# A nanobody against a Bacillota serine acetyltransferase

The starting design was a 124-residue nanobody that sat against a serine acetyltransferase from Bacillota, using CDR3, CDR1 and part of its framework.

Target sequence: MRIWKDLHEFSRGSTKKAIVTLLTNPCFHLICLYRLSNFLYRIHLSFLSKLIWYLNRFLFSVDIDYRADLAGGLVIKHGLGIVIGMNVKSLGKLTVYQGVTIGGSGKERLLNDSIITQPIIEDNVIIYSNAMLFGPIIVGKNQYIKAGEIIKEDICEEN

Starting nanobody: QVQLVESGGGLVQAGGSLTLSCVASGRTFRIYYTGWFRQAPGKEREFVAAIRSRDGTTNYADSVKGRFTISRDDAKNTVYLQMNSLKPEETAVYYCAADTVRKRGGRKSYTLYWGQGTQVTVSS

Predicted starting complex, target first:
Amino acid sequence: MRIWKDLHEFSRGSTKKAIVTLLTNPCFHLICLYRLSNFLYRIHLSFLSKLIWYLNRFLFSVDIDYRADLAGGLVIKHGLGIVIGMNVKSLGKLTVYQGVTIGGSGKERLLNDSIITQPIIEDNVIIYSNAMLFGPIIVGKNQYIKAGEIIKEDICEEN
Amino acid sequence: QVQLVESGGGLVQAGGSLTLSCVASGRTFRIYYTGWFRQAPGKEREFVAAIRSRDGTTNYADSVKGRFTISRDDAKNTVYLQMNSLKPEETAVYYCAADTVRKRGGRKSYTLYWGQGTQVTVSS
Repeated sequence: MRIWKDLHEFSRGSTKKAIVTLLTNPCFHLICLYRLSNFLYRIHLSFLSKLIWYLNRFLFSVDIDYRADLAGGLVIKHGLGIVIGMNVKSLGKLTVYQGVTIGGSGKERLLNDSIITQPIIEDNVIIYSNAMLFGPIIVGKNQYIKAGEIIKEDICEEN
Repeated sequence: QVQLVESGGGLVQAGGSLTLSCVASGRTFRIYYTGWFRQAPGKEREFVAAIRSRDGTTNYADSVKGRFTISRDDAKNTVYLQMNSLKPEETAVYYCAADTVRKRGGRKSYTLYWGQGTQVTVSS
């Protein structure tokens, strides 16, 4: 389950740290609400998904859309003012700091046999404070997005 | 500043065939994908077929596999959609779309362009 991978990244495999995280860490709690909202969405309980999503906005001041498809290993640091749009997809470990916005730009892109409108984020990406990622872009693996950066184009390793 | 012009639409009997053409012109930096989409009245636009410019890899919607063939002529900047064994439910406006790529300062910029559409009507 994706939530267990999330917990593992917070606890780094320590049982003691896992228990402390579960009981006390609001950044993990807000991820739990997102995961619940997404699960309810996937089983076609969208009304309940929206209620949990609304609760997450109220309790933690985050707007992580219940339809976003975020892989296991999500870590949030200082989780205030985060926006993650409905069509955002991550493919692996992802760390997001406060004030980060990930969403659409009004543009579309044909990728293989589908139209994408919001970022696809590959494995092992860190997005630092107040960075903004907009549009149908690919953020390549092992990328570190600097604080305050605004990214509207693909970012990948030079090969 | 890419222009896409579709042609080849029209009226055809069920079970018949049509070939659609999509001609790209203008200042195109590089076309990455070209595809066909269709939209019937009151319905959302749906994917039909696409071809990757680099190696000619094709993808088809399940509903058209085995009956439709997408192909290209690079010399003419034209992509074709051969539609065989047409069904009445395939009546729609067919749109060509091209996903273009441009490099700027080591980064890539993608822009999706749409044609104006061509009407295909399949009668019973």

No binder here was made or assayed; all structures and binding effects are computed predictions. Numbering is sequential along each chain rather than following an antibody scheme.

The nanobody's Tyr33, Phe37 and Asp99 gathered around target Leu110, while framework Phe37 and Trp114 covered target Ile115 and Phe47 met target Asp113. From CDR3, Arg107 touched target Glu153, Leu112 lay against target Glu108, and Tyr110 hydrogen-bonded to target Arg109 and Asp154. Each design was compared with the best so far, called the reference.

## Y33E + T111D

With Y33E + T111D, predicted affinity rose sharply. In CDR1, Glu33 kept the tyrosine's packing on target Leu110 but gave up its contact and hydrogen bond with target Asn112. In CDR3, Thr111 had made no lasting contact, whereas Asp111 reached target Lys107, plausibly a favorable charge pairing. Binder Leu112 gained a backbone hydrogen bond with target Glu108, and binder Tyr110 lost its bond to target Arg109. Neither substitution could be credited alone, and both entered the new reference.

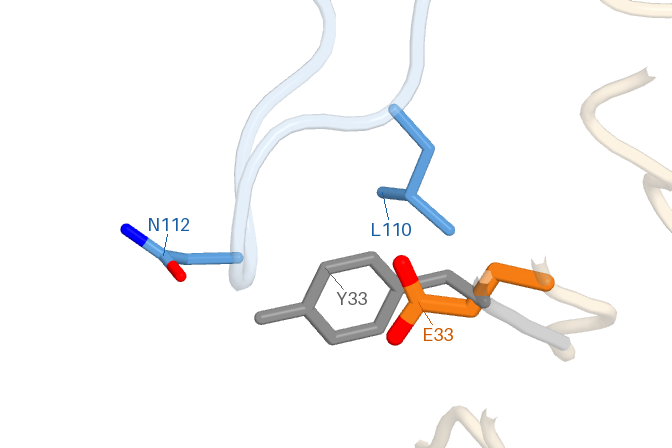
Y33E near target Leu110 and Asn112, with the old side chain gray, the new one orange and target residues blue. In every panel, a dashed line is a polar contact in that particular model; a bond that most other predictions lack is treated as absent in the text.

## D99T

D99T was predicted to bind much worse. Thr99 still hydrogen-bonded to the backbone of target Leu110, but lost the aspartate's packing there and on target Arg109. The pose shifted toward contacts with target Asn112, while CDR3 lost the Arg104 salt bridge to target Glu153 and the Lys108 backbone bond to target Asp154.

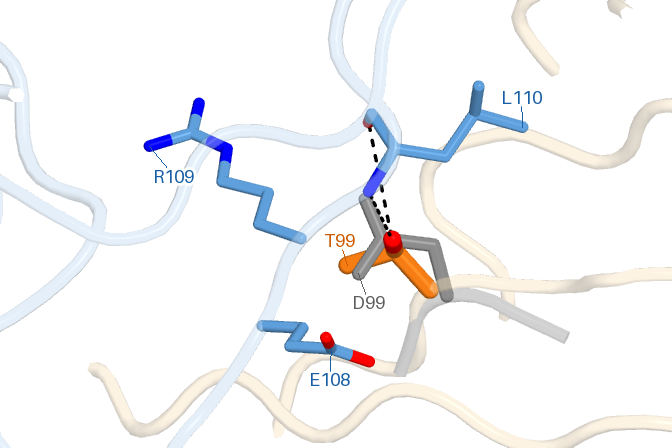
D99T with target Glu108, Arg109 and Leu110.

## K108R + Y110H

The K108R + Y110H design ranked far lower. Arg108 preserved the backbone bond to target Asp154, and His110 added a hydrogen bond to its packing on target Arg109. However, binder Asp99 lost its hold on target Arg109 and the Leu110 backbone, which may have outweighed the new bond.

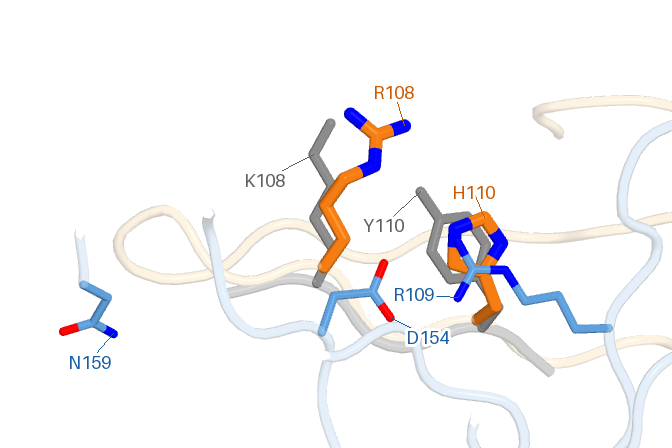
Y110H and K108R with target Arg109, Asp154 and Asn159.

## D99T + K108R

Predicted affinity fell with D99T + K108R. Thr99 retained contact with target Arg109 and the Leu110 backbone, but Arg108 only grazed target Lys152 and Glu153. Hydrogen bonds formed to target Asn112 and an Asp154 side of the site, yet CDR3 lost its backbone bonds to target Asp154 and Glu108, suggesting a less well seated loop.

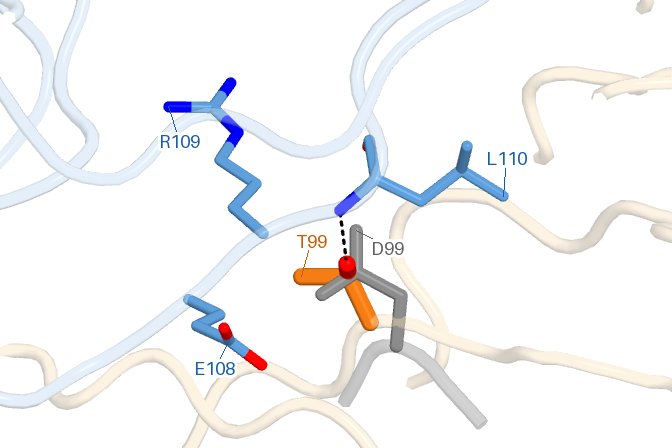
D99T in the double variant, with target Glu108, Arg109 and Leu110.

## Y32D

Y32D ranked far below the reference. Neither residue at this CDR1 position touched the target consistently, so contacts offered no explanation. The tyrosine may have supported the nanobody's own loop structure.

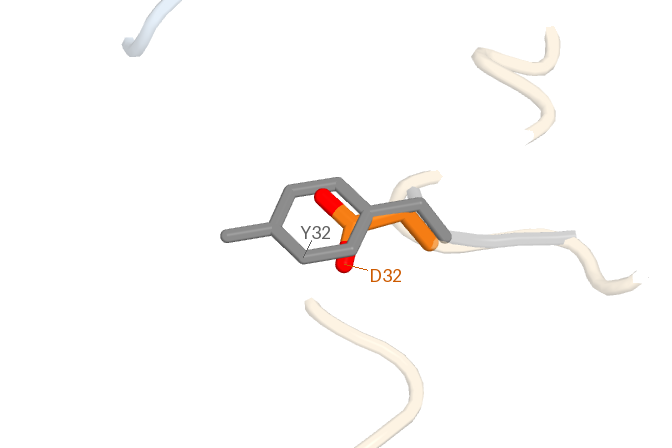
Y32D, with no target residue close enough to draw.

## D99S + R107K

D99S + R107K left predicted affinity about level, and the reference stayed. Ser99 kept the packing and backbone bond at target Leu110 but let go of target Arg109. Lys107 merely brushed target Glu153, whereas arginine had lain against it and target Ile155. The pose shifted, and new hydrogen bonds from binder Glu33 and Arg52 to target Asn112 perhaps offset the CDR3 losses.

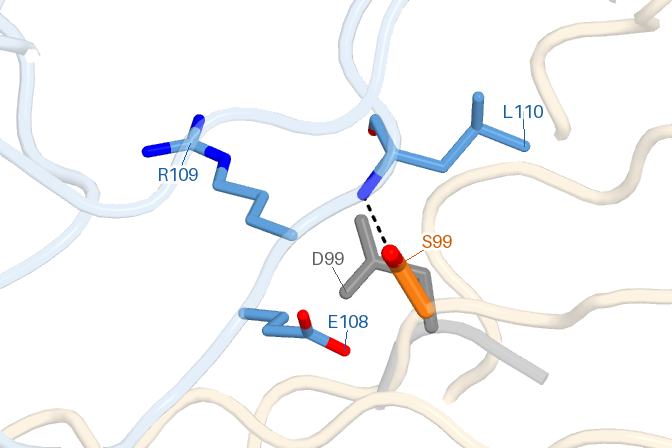
D99S with target Glu108, Arg109 and Leu110.

## Y110F

Y110F was predicted to bind about as well as the reference and was not adopted. Phe110 rested on target Arg109 as tyrosine had, suggesting that the ring mattered more than the hydroxyl.

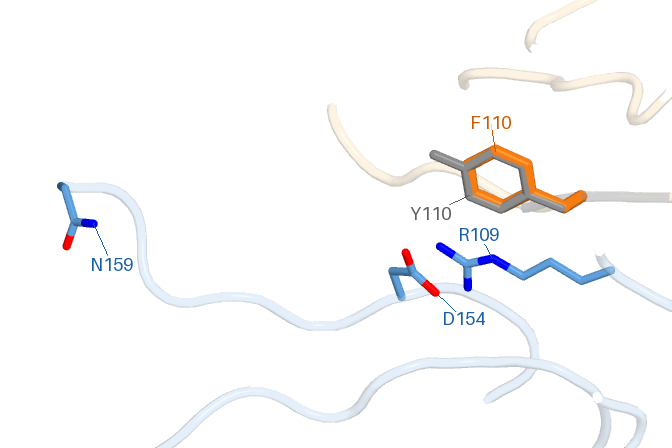
Y110F with target Arg109, Asp154 and Asn159.

## L112K

For L112K, predicted affinity dropped steeply. Leu112 had packed against target Glu108, Arg109 and Ile115 while pairing backbones with Glu108; the lysine variant could not be placed reliably. A charge probably suited this partly nonpolar site poorly.

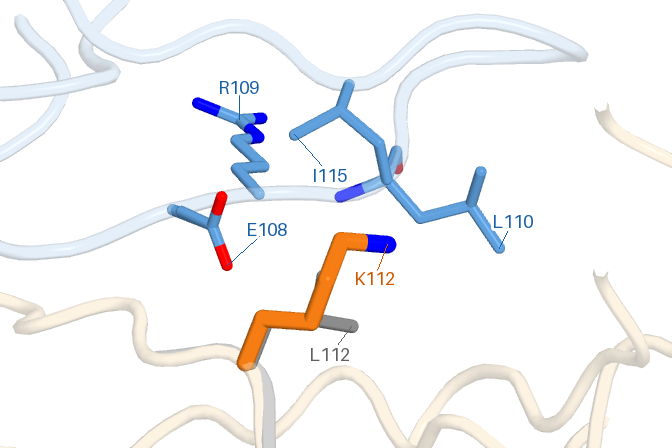
L112K laid onto the earlier pose, with target Glu108, Arg109, Leu110 and Ile115.

## D99Y

The D99Y design ranked much lower and yielded no dependable pose. A bulky ring likely could not fit where aspartate had tucked against target Arg109 and Leu110.

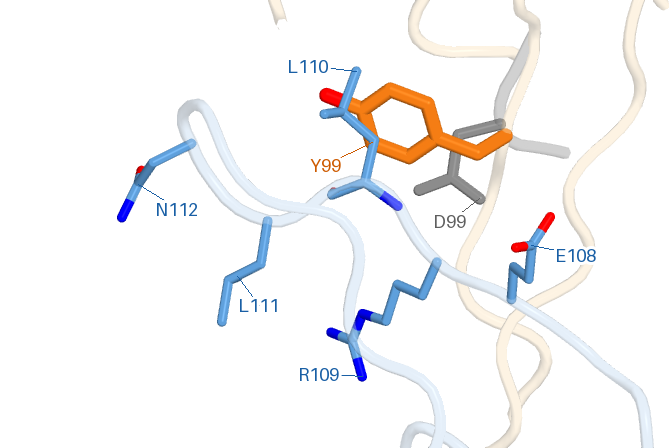
D99Y laid onto the earlier pose, with target residues Glu108 through Asn112.

## D111Q

D111Q was predicted to bind far worse. Gln111 still touched target Lys107, but it was longer and neutral, so the loss of charge attraction was a plausible cause.

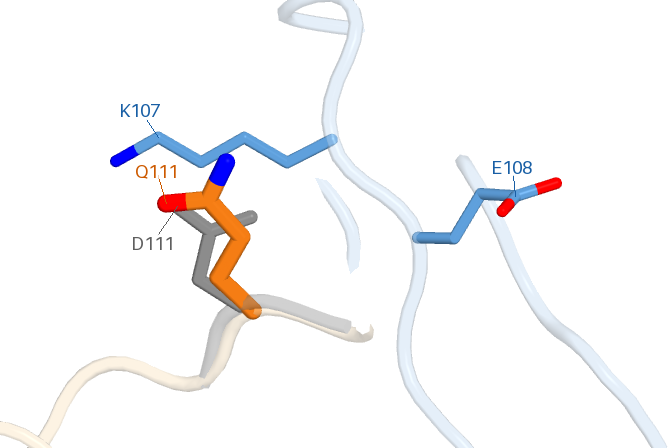
D111Q with target Lys107 and Glu108.

## D99N

Predicted affinity fell heavily with D99N. Asn99 kept both interactions with target Leu110 but left target Arg109. Binder Glu33 lost target Leu110 and binder Ser109 lost target Glu153, although binder Arg107 gained a salt bridge to Glu153. Lost attraction to target Arg109 may have contributed, but the serine design had shown that a charge here was not always essential.

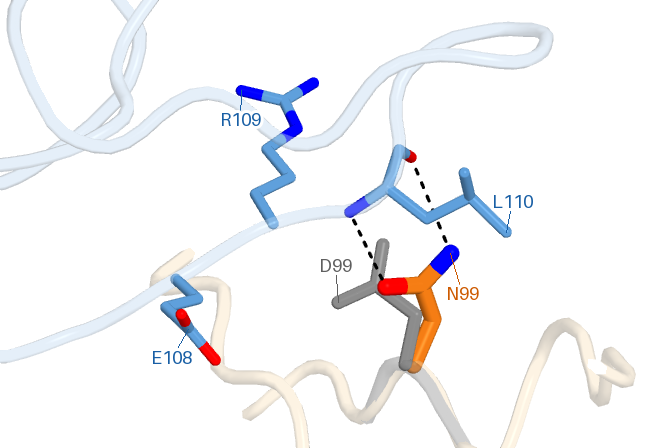
D99N with target Glu108, Arg109 and Leu110.

## E33W + Y110E

Together, E33W + Y110E ranked far lower, with no trustworthy pose. Tryptophan added bulk beside target Leu110, and glutamate removed the ring from target Arg109; either could have been responsible.

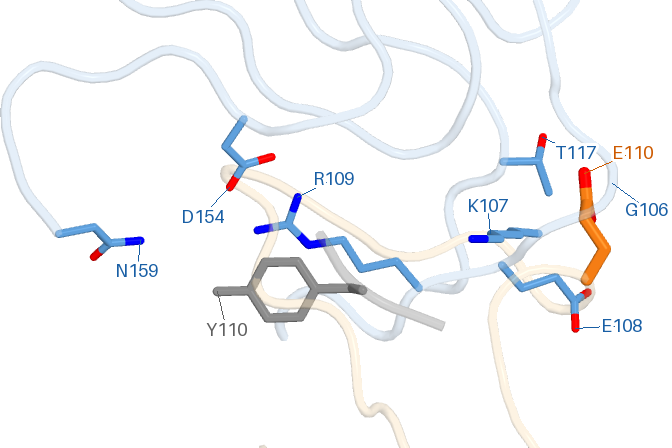
Y110E laid onto the earlier pose, with target residues including Glu108, Arg109 and Asp154.

## K103E

K103E was predicted to bind better and became the reference. Neither side chain at this CDR3 position made a persistent target contact, and neighboring Arg104 lost its salt bridge to target Glu153. Contacts did not explain the gain, though reducing the loop's dense positive charge might have helped.

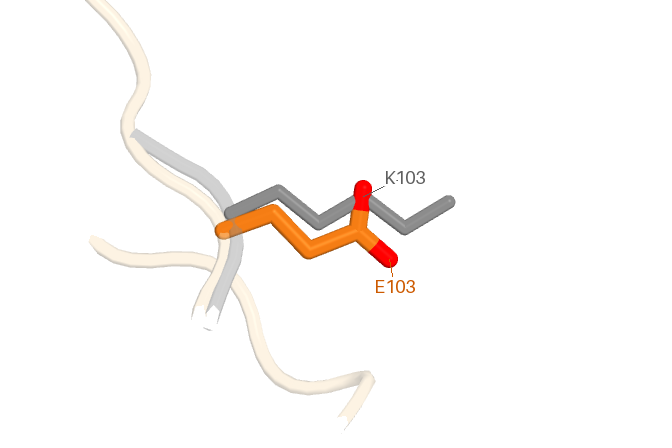
K103E, with no target residue near enough to show.

## L112V

L112V sent predicted affinity sharply down and left the pose uncertain. Valine remained hydrophobic, but was probably too short to span target Glu108, Arg109 and Ile115 as leucine did.

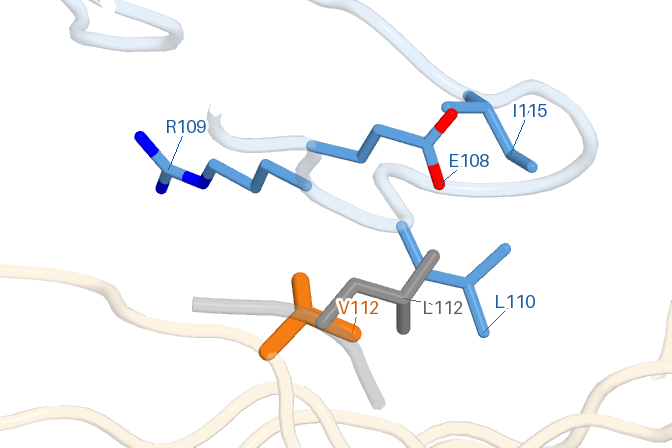
L112V laid onto the earlier pose, with target Glu108, Arg109, Leu110 and Ile115.

## K108R

Alone, K108R ranked level with the reference and was not carried forward. The bond to target Asp154 ran through the backbone, which either side chain could supply. This hinted that the partner substitutions had driven the earlier K108R losses, although the reference had since changed.

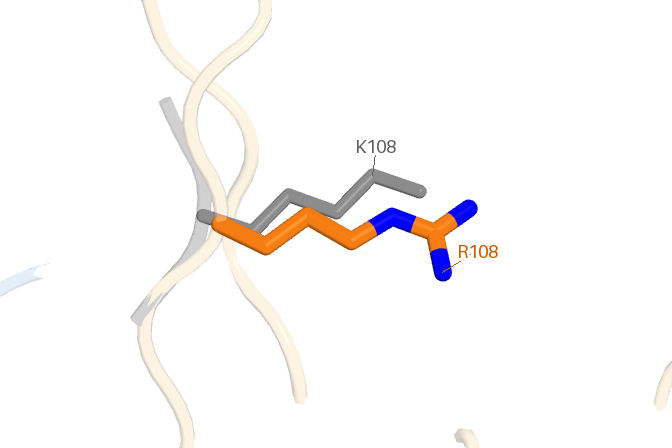
K108R, with no target residue within drawing range.

## R107Y

The R107Y design was predicted to bind much worse. Tyr107 kept contact with target Glu153 but lost target Ile155, and binder Ser109 also came away from Glu153. Arginine's reach and positive charge apparently suited this acidic loop better.

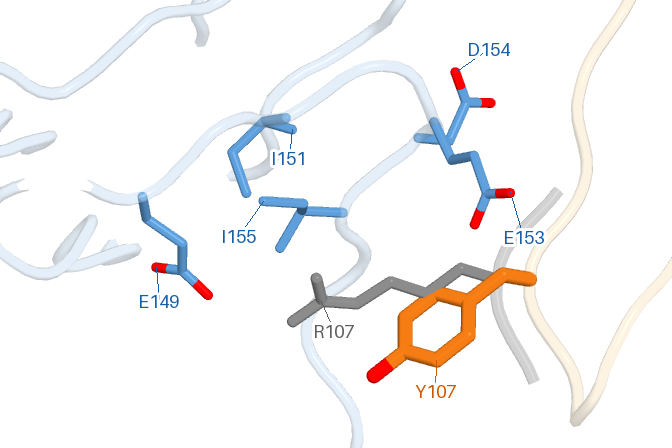
R107Y with target residues including Glu153, Asp154 and Ile155.

## K108Y + L112D

With K108Y + L112D, the design ranked far lower and had no credible pose. Aspartate replaced the leucine beside target Ile115 and acidic Glu108. The other position 112 variants made it the likelier cause, but Tyr108 was never tried alone.

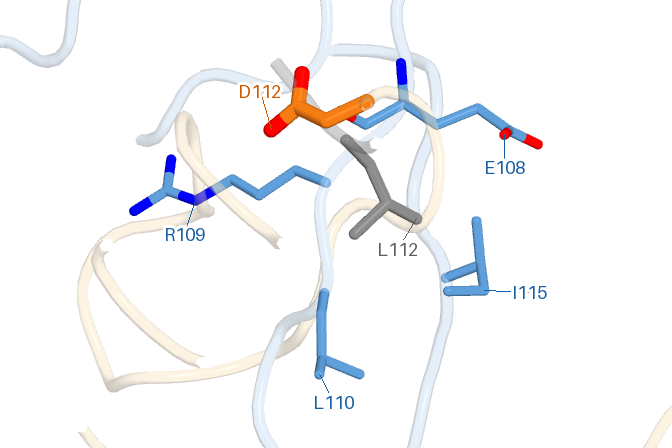
L112D laid onto the earlier pose, with target Glu108, Arg109, Leu110 and Ile115.

## R107K + Y110F

R107K + Y110F lowered predicted affinity. Phe110 stayed on target Arg109, while Lys107 held target Glu153 but missed Ile155. Since Y110F had been neutral on the previous reference, suspicion fell on the lysine, although it had been tolerated alongside Ser99 in a shifted pose.

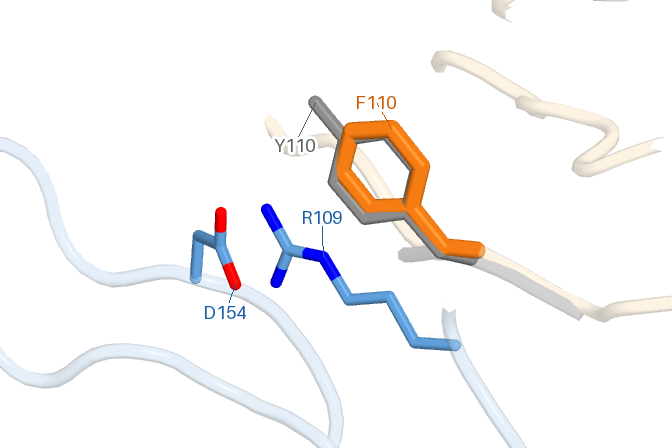
Y110F in the double variant, with target Arg109 and Asp154.

## The final design

The best design carried Y33E + K103E + T111D. It was predicted to bind far better than the start, with moderate confidence in the modelled interface.

Final nanobody: QVQLVESGGGLVQAGGSLTLSCVASGRTFRIYETGWFRQAPGKEREFVAAIRSRDGTTNYADSVKGRFTISRDDAKNTVYLQMNSLKPEETAVYYCAADTVRERGGRKSYDLYWGQGTQVTVSS

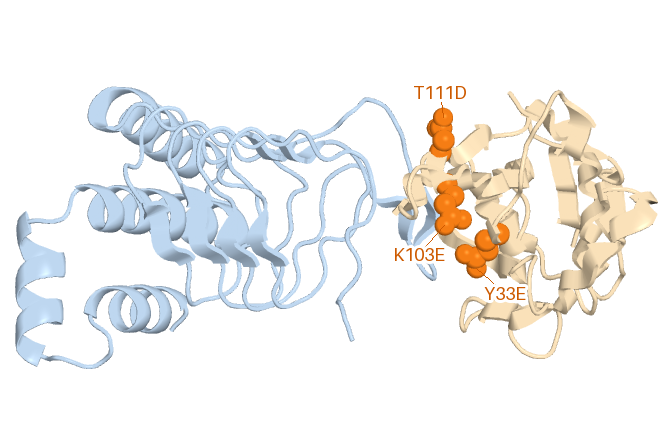
The final complex, with the target pale blue, the binder pale orange and side chains differing from the start as orange spheres.

## What this target wants from a binder

The predictions favored a grip on the target's strand residues Arg109, Leu110 and Ile115. On the binder, that meant leucine at 112, a tyrosine or phenylalanine ring at 110, and aspartate at 99, where serine was tolerated only in a paired design. Framework Phe37 and Trp114 completed the cover over target Ile115 but were never varied.

Around this core, the predictions favored binder Asp111 facing target Lys107, and binder Arg107 spanning target Glu153 and Ile155. Position 108 contributed its backbone and accepted lysine or arginine. Glu103 helped without direct contact, while Glu33 was supported only in combination with Asp111.

The substitutions to avoid were a shorter or charged residue at binder position 112, threonine, asparagine or tyrosine at 99, glutamine at 111, tyrosine at 107 and aspartate at 32.